Side-chain swaps in a nanobody against a Streptomyces antitoxin

A leucine sits on a helix of the target with an arginine on one side and a lysine on the other, a hydrophobic side chain in positively charged surroundings. The target is a Streptomyces antitoxin of the prevent-host-death family, part of a type II toxin-antitoxin system, and the binder is a nanobody of 117 residues. All structures and binding outcomes here are computed, and none comes from an experiment.

Target sequence: METTSGSADDLRSGWSPVLTRVRLKAAHHVVTRHGHAAAVLVPAAWHAQAGGTVTDTITAETAVRGLSDLLDRAQGGEHVAVTHRGKPAAVAVPPEWHAQTTSSAPDDRADTTAQAVTDPT

Starting nanobody: QLQLVESGGGLVQAGGSMRLSCAASGSIRNYDMGWHRQAPGKQRELVAAIVDGLTYDDDSVKGRFTISRDNTKNTVYLQMNSLKVEDTAVYYCARYDFTPSELIFYWGQGTQVTVSS

Computed backbone of the complex, before any changes:
């Protein structure tokens, strides 16, 4: 599992590369405010396999425009899906949920087994 | 059914350049596409992608590789410059299909790139 980190300001100016890393490298991206984790952006497929429950779905445009609100919601315990072309691309999750979930080791096998899922031939 | 066929691989000296092509059997116009590679004994890794019409190159190849597409030819390209021995791998073209609960990759057969010192 690749993990990256950046401030809310960095994310606001560099959203597309971060979302691409989350979607295509199955990266988990920690978003910080004032040096503290405010949310983690996780792959939508990983989130579903880890047993997460999405409470709302917003577009990437809405997420960028209202990033502070997104982070407040995640810190408040919400899991908010972010869509690309109408499909969940990433989920913003509470940092403490993420820490608990990854220490219980949802197997990152799904991400490393993309070959087994997407290449049955 | 979609088929992706990579070509253009081979042997190249370090510092050299090479262009890979990926011909699709169907339209790629509305799809996100990319290139991945797998070195011996390693996991397949992202190299470059076109997502929402924007190009992305992974940090491992940043500034050296450029992905492009020609939708009229249903073809995706990877221009590789300043090649290094560590770029030696099988290179795979991919189409990404994002569903509500999973990411599905459609892979080509791969083309070998070997970079000699």
């Amino acid at each position: 599992m690749e993990t990256t980190s950046g401030s809310a300001d960095d994310l606001r100016s560099g959203w597309s590369p971060v979302l691409t890393r989350v979607r295509l490298k199955a990266a988990h991206h920690v978003v910080t405010r004032h040096g503290h984790a405010a949310a983690v952006l996780v792959p939508a497929a990983w989130h579903a396999q880890a047993g997460g429950t999405v409470t709302d779905t917003i577009t990437a445009e809405t997420a960028v425009r209202g990033l502070s609100d997104l982070l407040d919601r995640a810190q408040g315990g919400e899991h908010v899906a972010v869509t690309h072309r109408g499909k969940p691309a990433a989920v913003a999750v509470p940092p403490e949920w993420h820490a608990q979930t990854t220490s219980s080791a949802p197997d990152d096998r799904a991400d490393t087994t993309a070959q087994a899922v997407t290449d049955p031939t | 059914q979609l088929q992706l066929v990579e070509s253009g691989g081979g042997l190249v000296q370090a510092g050299g350049s090479m262009r890979l092509s990926c011909a699709a059997s169907g339209s790629i116009r509305n799809y996100d596409m990319g290139w991945h590679r797998q070195a011996p004994g390693k996991q397949r890794e992202l190299v470059a992608a076109i997502v929402d019409g924007l190009t992305y190159d992974d940090d491992s190849v940043k500034g050296r590789f450029t992905i492009s597409r020609d939708n009229t030819k249903n073809t995706v390209y990877l221009q590789m410059n300043s090649l290094k021995v560590e770029d030696t791998a099988v290179y795979y073209c991919a189409r990404y299909d994002f569903t509500p609960s999973e990411l599905i990759f459609y892979w080509g057969q791969g083309t070998q790139v070997t970079v000699s010192s």

Numbering runs sequentially along each chain and follows no antibody scheme. In the starting model, the binder's Leu46, Tyr96 and Phe98 gather around that leucine, Leu24, while its aspartates pair with basic target residues, including Arg21, Lys25 and Arg85. Each mutant makes one swap in the template, meaning the best design so far, and is compared with it.

1. Asp58Glu, in CDR2, comes out behind in the prediction. In the template, Asp58 forms a salt bridge with target Lys25, whereas the mutant cannot be placed on the target with confidence. Glutamate keeps the charge and adds a methylene group, which suggests that reach matters to this pairing.

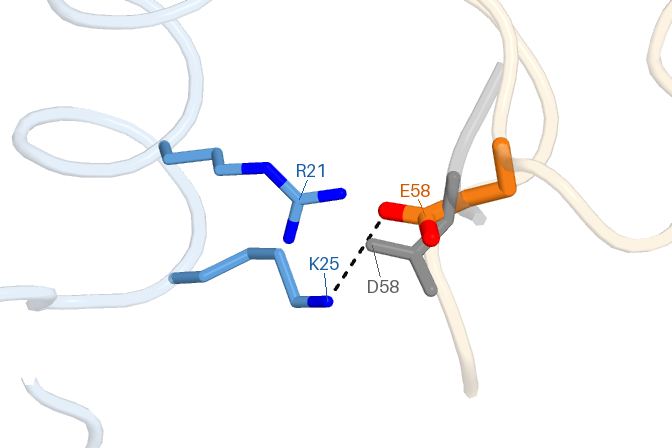
Asp58Glu beside target Arg21 and Lys25, with the old side chain in gray, the new one in orange and target residues in blue. Only one of the repeated predictions is pictured each time, with dashes for its possible hydrogen bonds; the text goes by what most predictions agree on, which may be fewer bonds.

2. Ser101Val, in CDR3, leaves predicted affinity about where it was. The serine only grazes target Ala45, and the valine finds no lasting partner as the binder shifts its position. The added hydrophobic surface apparently goes unused, and the template keeps serine.

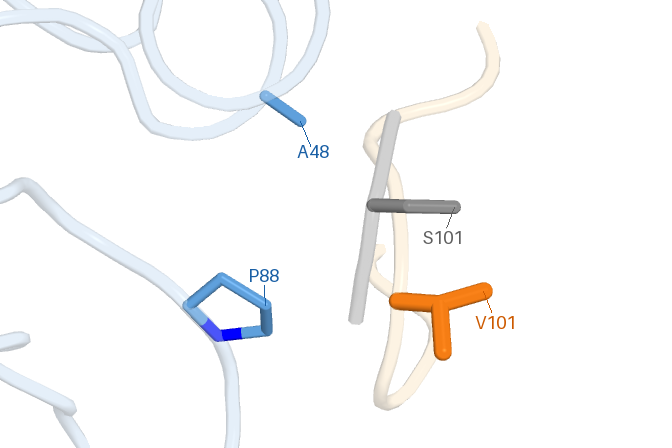
Ser101Val with target Ala48 and Pro88.

3. With Phe98Ile, also in CDR3, predicted affinity falls sharply. The phenylalanine ring lies against target Arg23 and Leu24, and with isoleucine no reliable complex emerges. A flat ring can cover both a leucine and the long side chain of an arginine, a job that the smaller, branched isoleucine probably cannot do despite being hydrophobic.

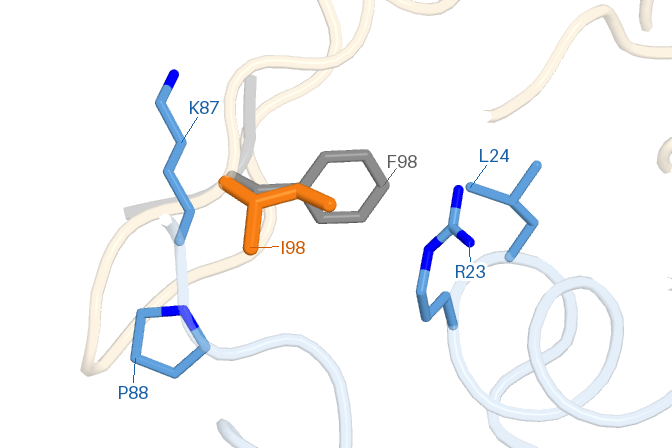
Phe98Ile among target Arg23, Leu24, Lys87 and Pro88.

4. The CDR2 swap Val51Ile underperforms in silico. Val51 makes only light contact with target Thr20, Arg23 and Leu24, and the mutant's placement is uncertain. Light contact need not mean spare room: the extra carbon may crowd the target helix or disturb the binder's own loop.

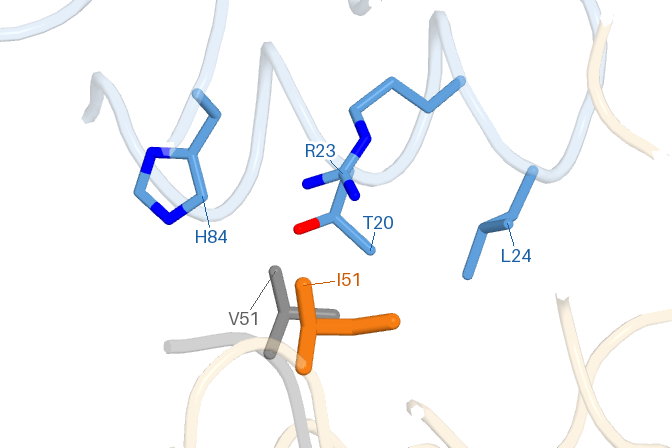
Val51Ile near target Thr20, Arg23, Leu24 and His84.

5. Phe105Asn, late in CDR3, is predicted to bind worse. Phe105 rests on target Ala114, while the asparagine mutant has no well-defined binding mode. A small polar amide is likely a poor substitute for a broad nonpolar surface next to an alanine methyl group.

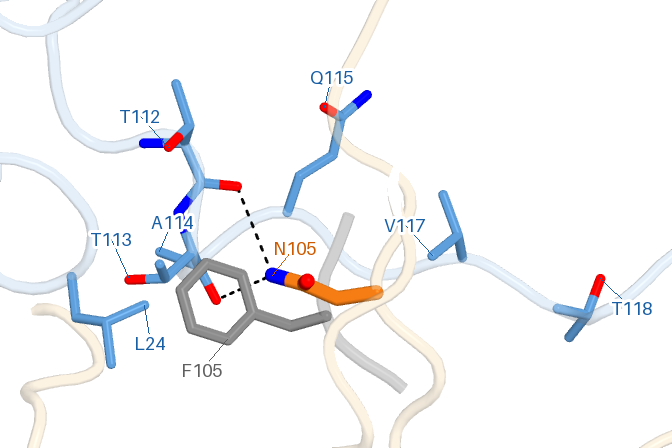
Phe105Asn with target Leu24, Ala114, Val117 and nearby residues.

6. Phe105Tyr comes out roughly level with the template in the prediction. The packing against target Ala114 gives way to a faint contact with target Leu24. Set beside asparagine, tyrosine suggests that a large, mostly nonpolar side chain matters more here than any particular contact. The starting design remains the template.

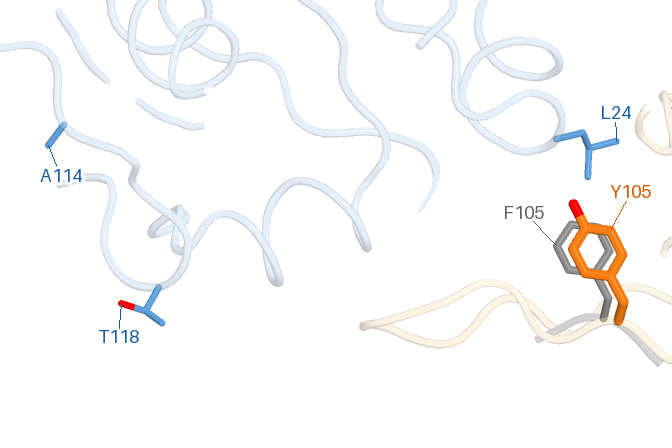
Phe105Tyr with target Leu24, Ala114 and Thr118.

7. Leu103Thr, in CDR3, comes out far ahead in the prediction and becomes the template. Leucine merely brushes target Arg23 and Thr118, but threonine forms a hydrogen bond to the backbone of Arg23, and the binder settles into a shifted position. A short side chain bearing a hydroxyl can approach a main chain closely, so the gain plausibly reflects both the new bond and the adjusted fit.

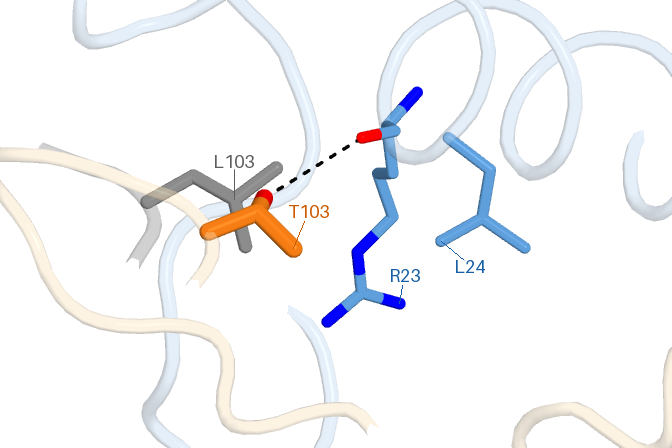
Leu103Thr beside target Arg23 and Leu24.

8. Asp97Gly, in CDR3, is computed to be strongly unfavorable. Asp97 makes a salt bridge with target Lys87, and the glycine mutant yields no trustworthy arrangement of the chains. Glycine removes the charge and also loosens the backbone next to the binder's Phe98, and either effect could contribute.

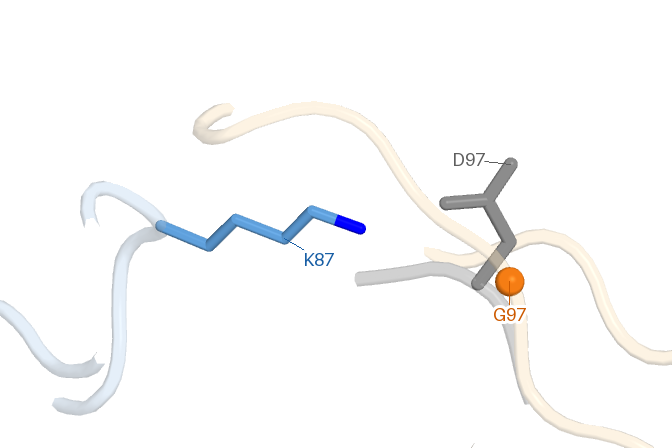
Asp97Gly near target Lys87, with the mutant superimposed on the template's pose.

9. Arg29Ser, in CDR1, makes little difference to predicted binding. Neither side chain keeps in contact with the target. Elsewhere, the salt bridge from binder Asp52 to target Arg85 disappears at no evident cost, and the template retains Arg29.

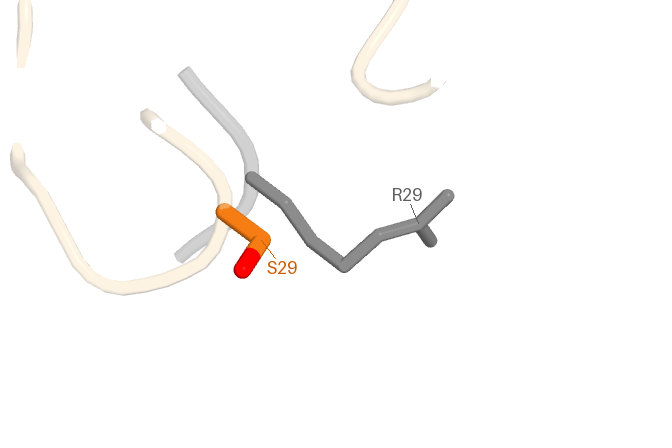
Arg29Ser, with no target residue close enough to draw.

10. Predicted affinity drops steeply with Asp58Gln. The neutral amide cannot reproduce the aspartate's salt bridge to target Lys25, and the complex is no longer modelled with confidence. Since the longer glutamate also falls behind, although on an earlier template, this position seems to call for a side chain that is both short and acidic.

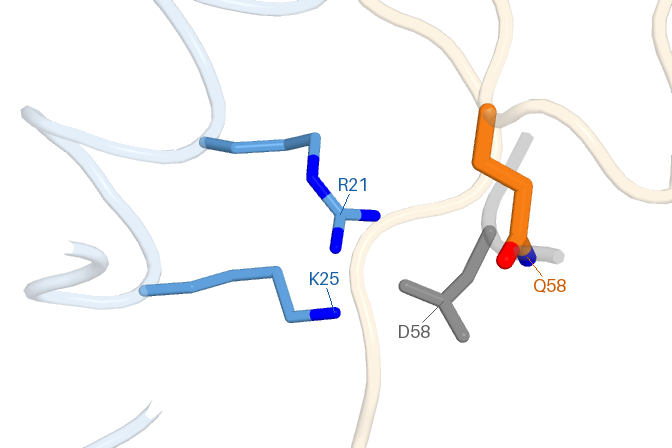
Asp58Gln beside target Arg21 and Lys25.

11. Tyr96Gln, in CDR3, underperforms by a wide margin in silico. Tyr96 presses against target Leu24, and the glutamine mutant finds no convincing fit. A flexible polar chain presumably cannot cover the leucine as an aromatic ring does, which echoes the result at binder position 98.

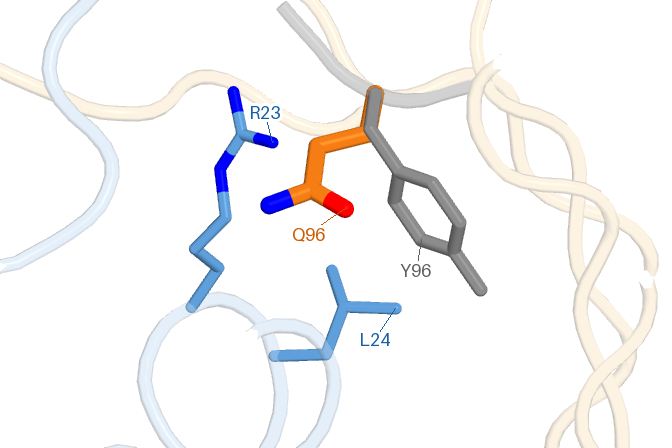
Tyr96Gln near target Arg23 and Leu24, with the mutant superimposed on the template's pose.

12. Leu54Asp, in CDR2, is predicted to bind better and is carried forward with Thr103. Leucine hardly meets target Ser16, whereas aspartate packs against it and forms a hydrogen bond with it. Binder Asp52 also trades its salt bridge with target Arg85 for one with Lys87, and binder Tyr106 comes to rest on target Val117. The shorter side chain may simply fit better beside the small serine, though the more distant adjustments could also help.

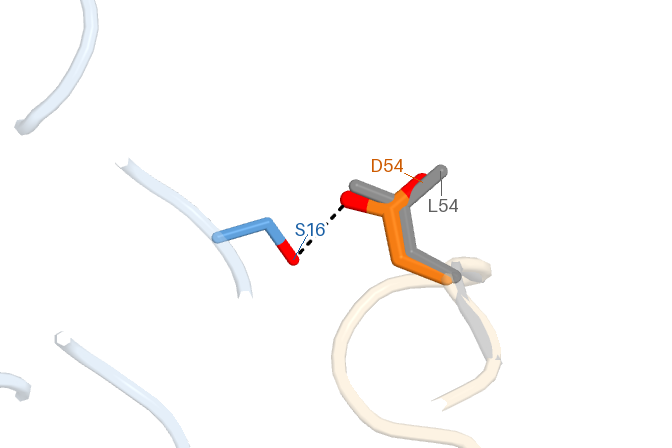
Leu54Asp beside target Ser16, with the previous binder superimposed on the new pose.

13. Arg29Ile is computed to be about neutral. Like arginine and serine, isoleucine has no stable contact with the target from this part of CDR1. Binder Asp58 gains packing against target Lys25, while binder Tyr106 leaves target Val117. Position 29 appears tolerant of quite different chemistries, and the template is unchanged.

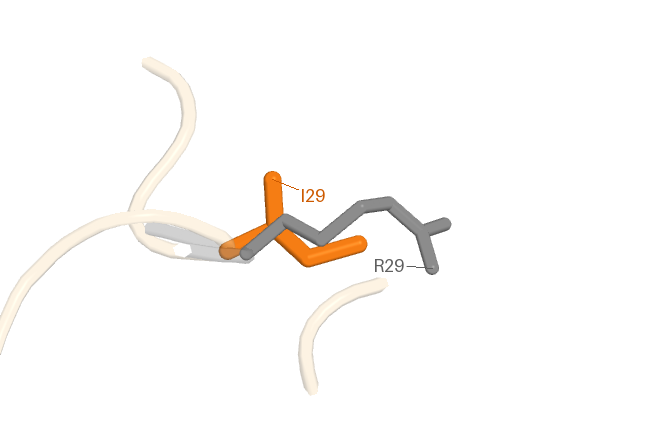
Arg29Ile, with no target residue within drawing range.

14. Predicted affinity rises with Glu102Gly, in CDR3, and the swap joins Asp54 and Thr103 in the template. Glutamate skims target Ala45, Ala114 and Gln115, and glycine is just as lightly engaged with Ala45 and Thr113. The hydrogen bond from binder Thr103 to the backbone of target Arg23, missing in the preceding template, returns, while binder Asp32 and Asp52 lose salt bridges to target Lys87. Removing the side chain may let the loop seat its neighbors more favorably.

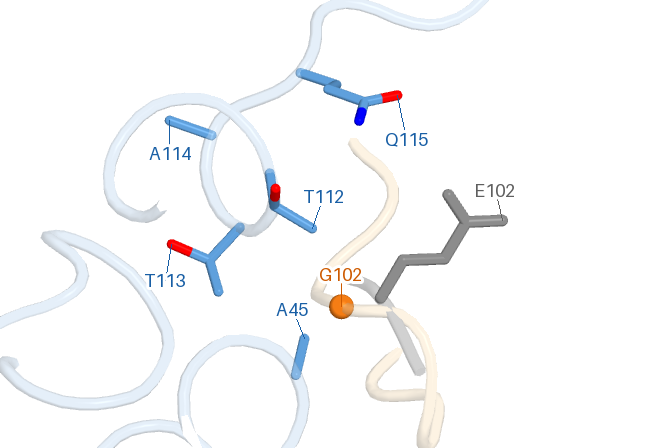
Glu102Gly with target Ala45 and the stretch from Thr112 to Gln115.

15. Ile104Asp, in CDR3, performs much like the template in silico and is not adopted. Isoleucine lies against target Val117, but aspartate has no steady partner. The main-chain hydrogen bond between binder Phe105 and target Val117 also goes, as does the packing of binder Trp107 on target Ala116. These contacts with the target's tail therefore seem to contribute little.

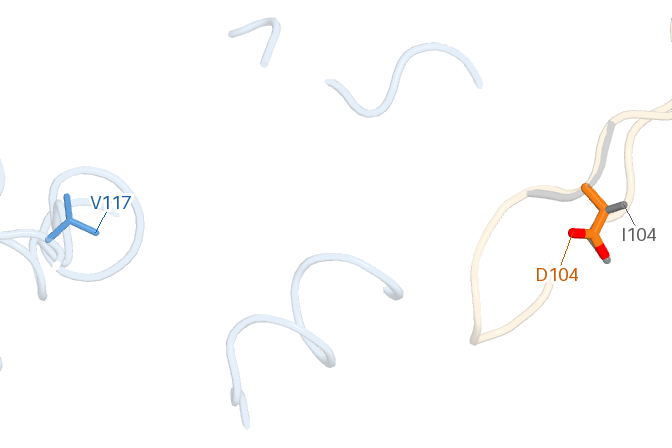
Ile104Asp near target Val117.

16. Phe105Met brings no clear change in predicted affinity, so phenylalanine stays. In this template Phe105 touches target Leu24 and Ala114 and shares a main-chain hydrogen bond with Val117. Methionine keeps only the Leu24 contact, and binder Asp32 regains its salt bridge with target Lys87. A sizable nonpolar side chain appears sufficient here, even without a ring.

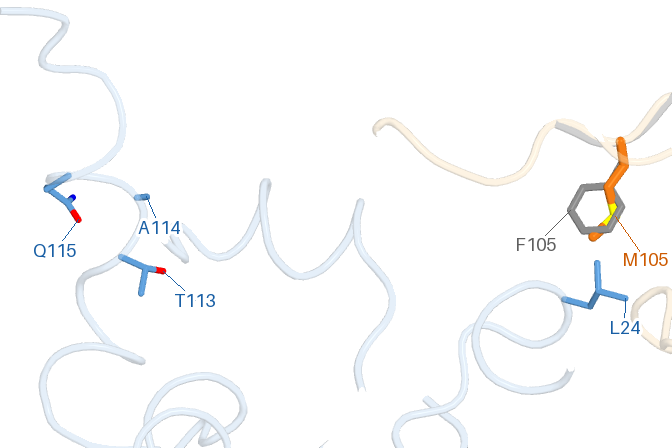
Phe105Met with target Leu24, Thr113, Ala114 and Gln115.

17. Ile104Arg comes out far behind in the prediction. Arginine gives up the packing on target Val117 without finding a lasting replacement, and the binder adopts a different pose. Aspartate loses the same contact harmlessly, so that loss is an unlikely cause. More probably, a long, positively charged side chain is poorly tolerated near a site already rich in arginine and lysine.

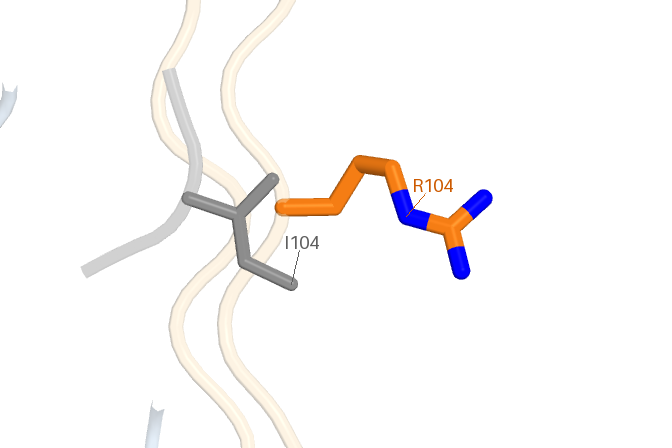
Ile104Arg, with the previous binder superimposed on the new pose and no target residue close enough to draw.

18. Gly102Asp is computed to be unfavorable. Glycine lightly touches target Ala45 and Thr113, and aspartate only Ala45, a difference too small to explain the result. Both acidic residues trail glycine here, but these mutants do not separate the effects of charge, bulk and backbone flexibility.

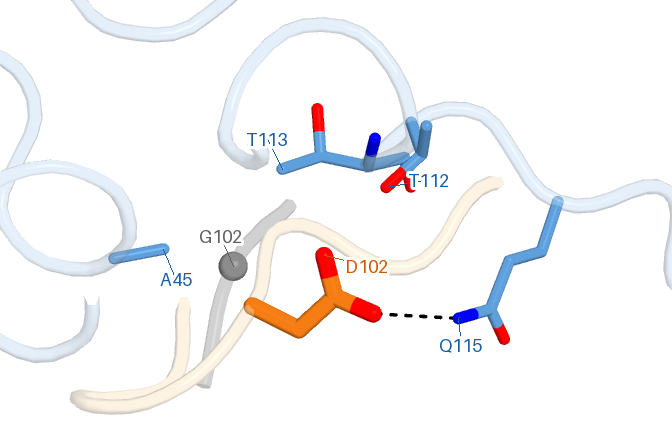
Gly102Asp with target Ala45, Thr112, Thr113 and Gln115.

19. Asp54Val is predicted to bind about as well as the template, which keeps aspartate. Valine still packs against target Ser16 but cannot hydrogen-bond through its side chain, and the main-chain bond from binder Phe105 to target Val117 is lost. The advantage of aspartate over leucine thus probably owes more to compact size than to charge or hydrogen bonding.

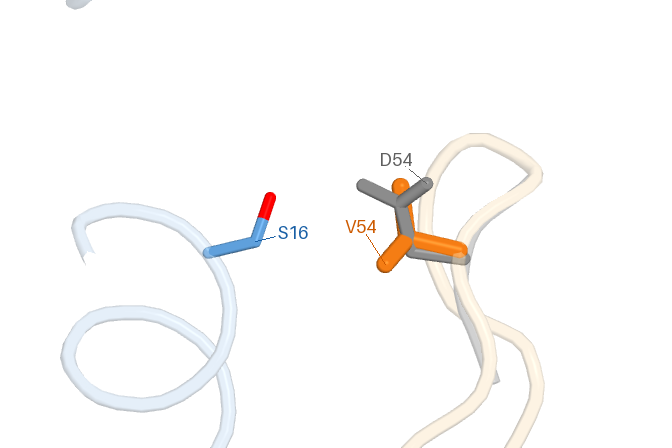
Asp54Val beside target Ser16.

The best design of the series is Leu54Asp+Glu102Gly+Leu103Thr. It is predicted to bind far better than the starting nanobody, and its interface is modelled with confidence.

Final nanobody: QLQLVESGGGLVQAGGSMRLSCAASGSIRNYDMGWHRQAPGKQRELVAAIVDGDTYDDDSVKGRFTISRDNTKNTVYLQMNSLKVEDTAVYYCARYDFTPSGTIFYWGQGTQVTVSS

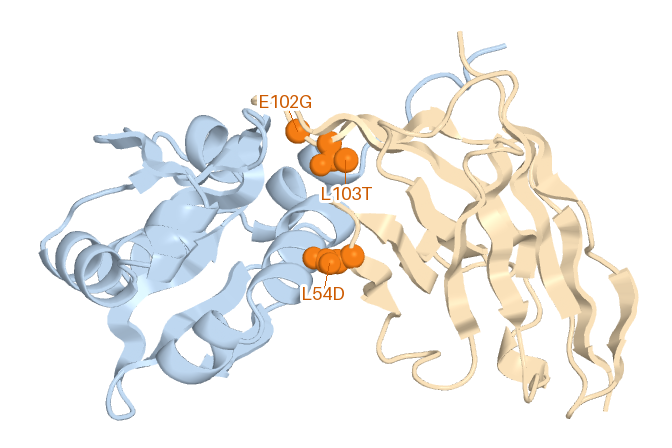
The whole final complex, with the target in pale blue, the binder in pale orange and the side chains that differ from the start as orange spheres.

Against this target, the predictions favor aromatic cover for Leu24, with short acidic side chains placed to meet the surrounding positive charges. The binder's Tyr96 and Phe98 supply the rings, while its Asp58 and Asp97 pair with target Lys25 and Lys87, respectively. In the final model, binder Leu46 also lies on target Leu24 and Lys25, binder Tyr56 on target Pro17, Thr20 and Arg21, and binder Asp52 engages target Arg23, His84 and Arg85, although no mutant tests these positions.

Around that core, the predictions favor a binder with threonine at 103, within reach of the target backbone, glycine at 102, a compact residue such as aspartate or valine at 54, and a large, mostly nonpolar one at 105. They are indifferent to the swaps tried at 29 and 101. They disfavor losing the rings at 96 and 98, removing the aspartate at 97, lengthening the side chains at 51 and 58, and placing an acid at 102, arginine at 104 or asparagine at 105.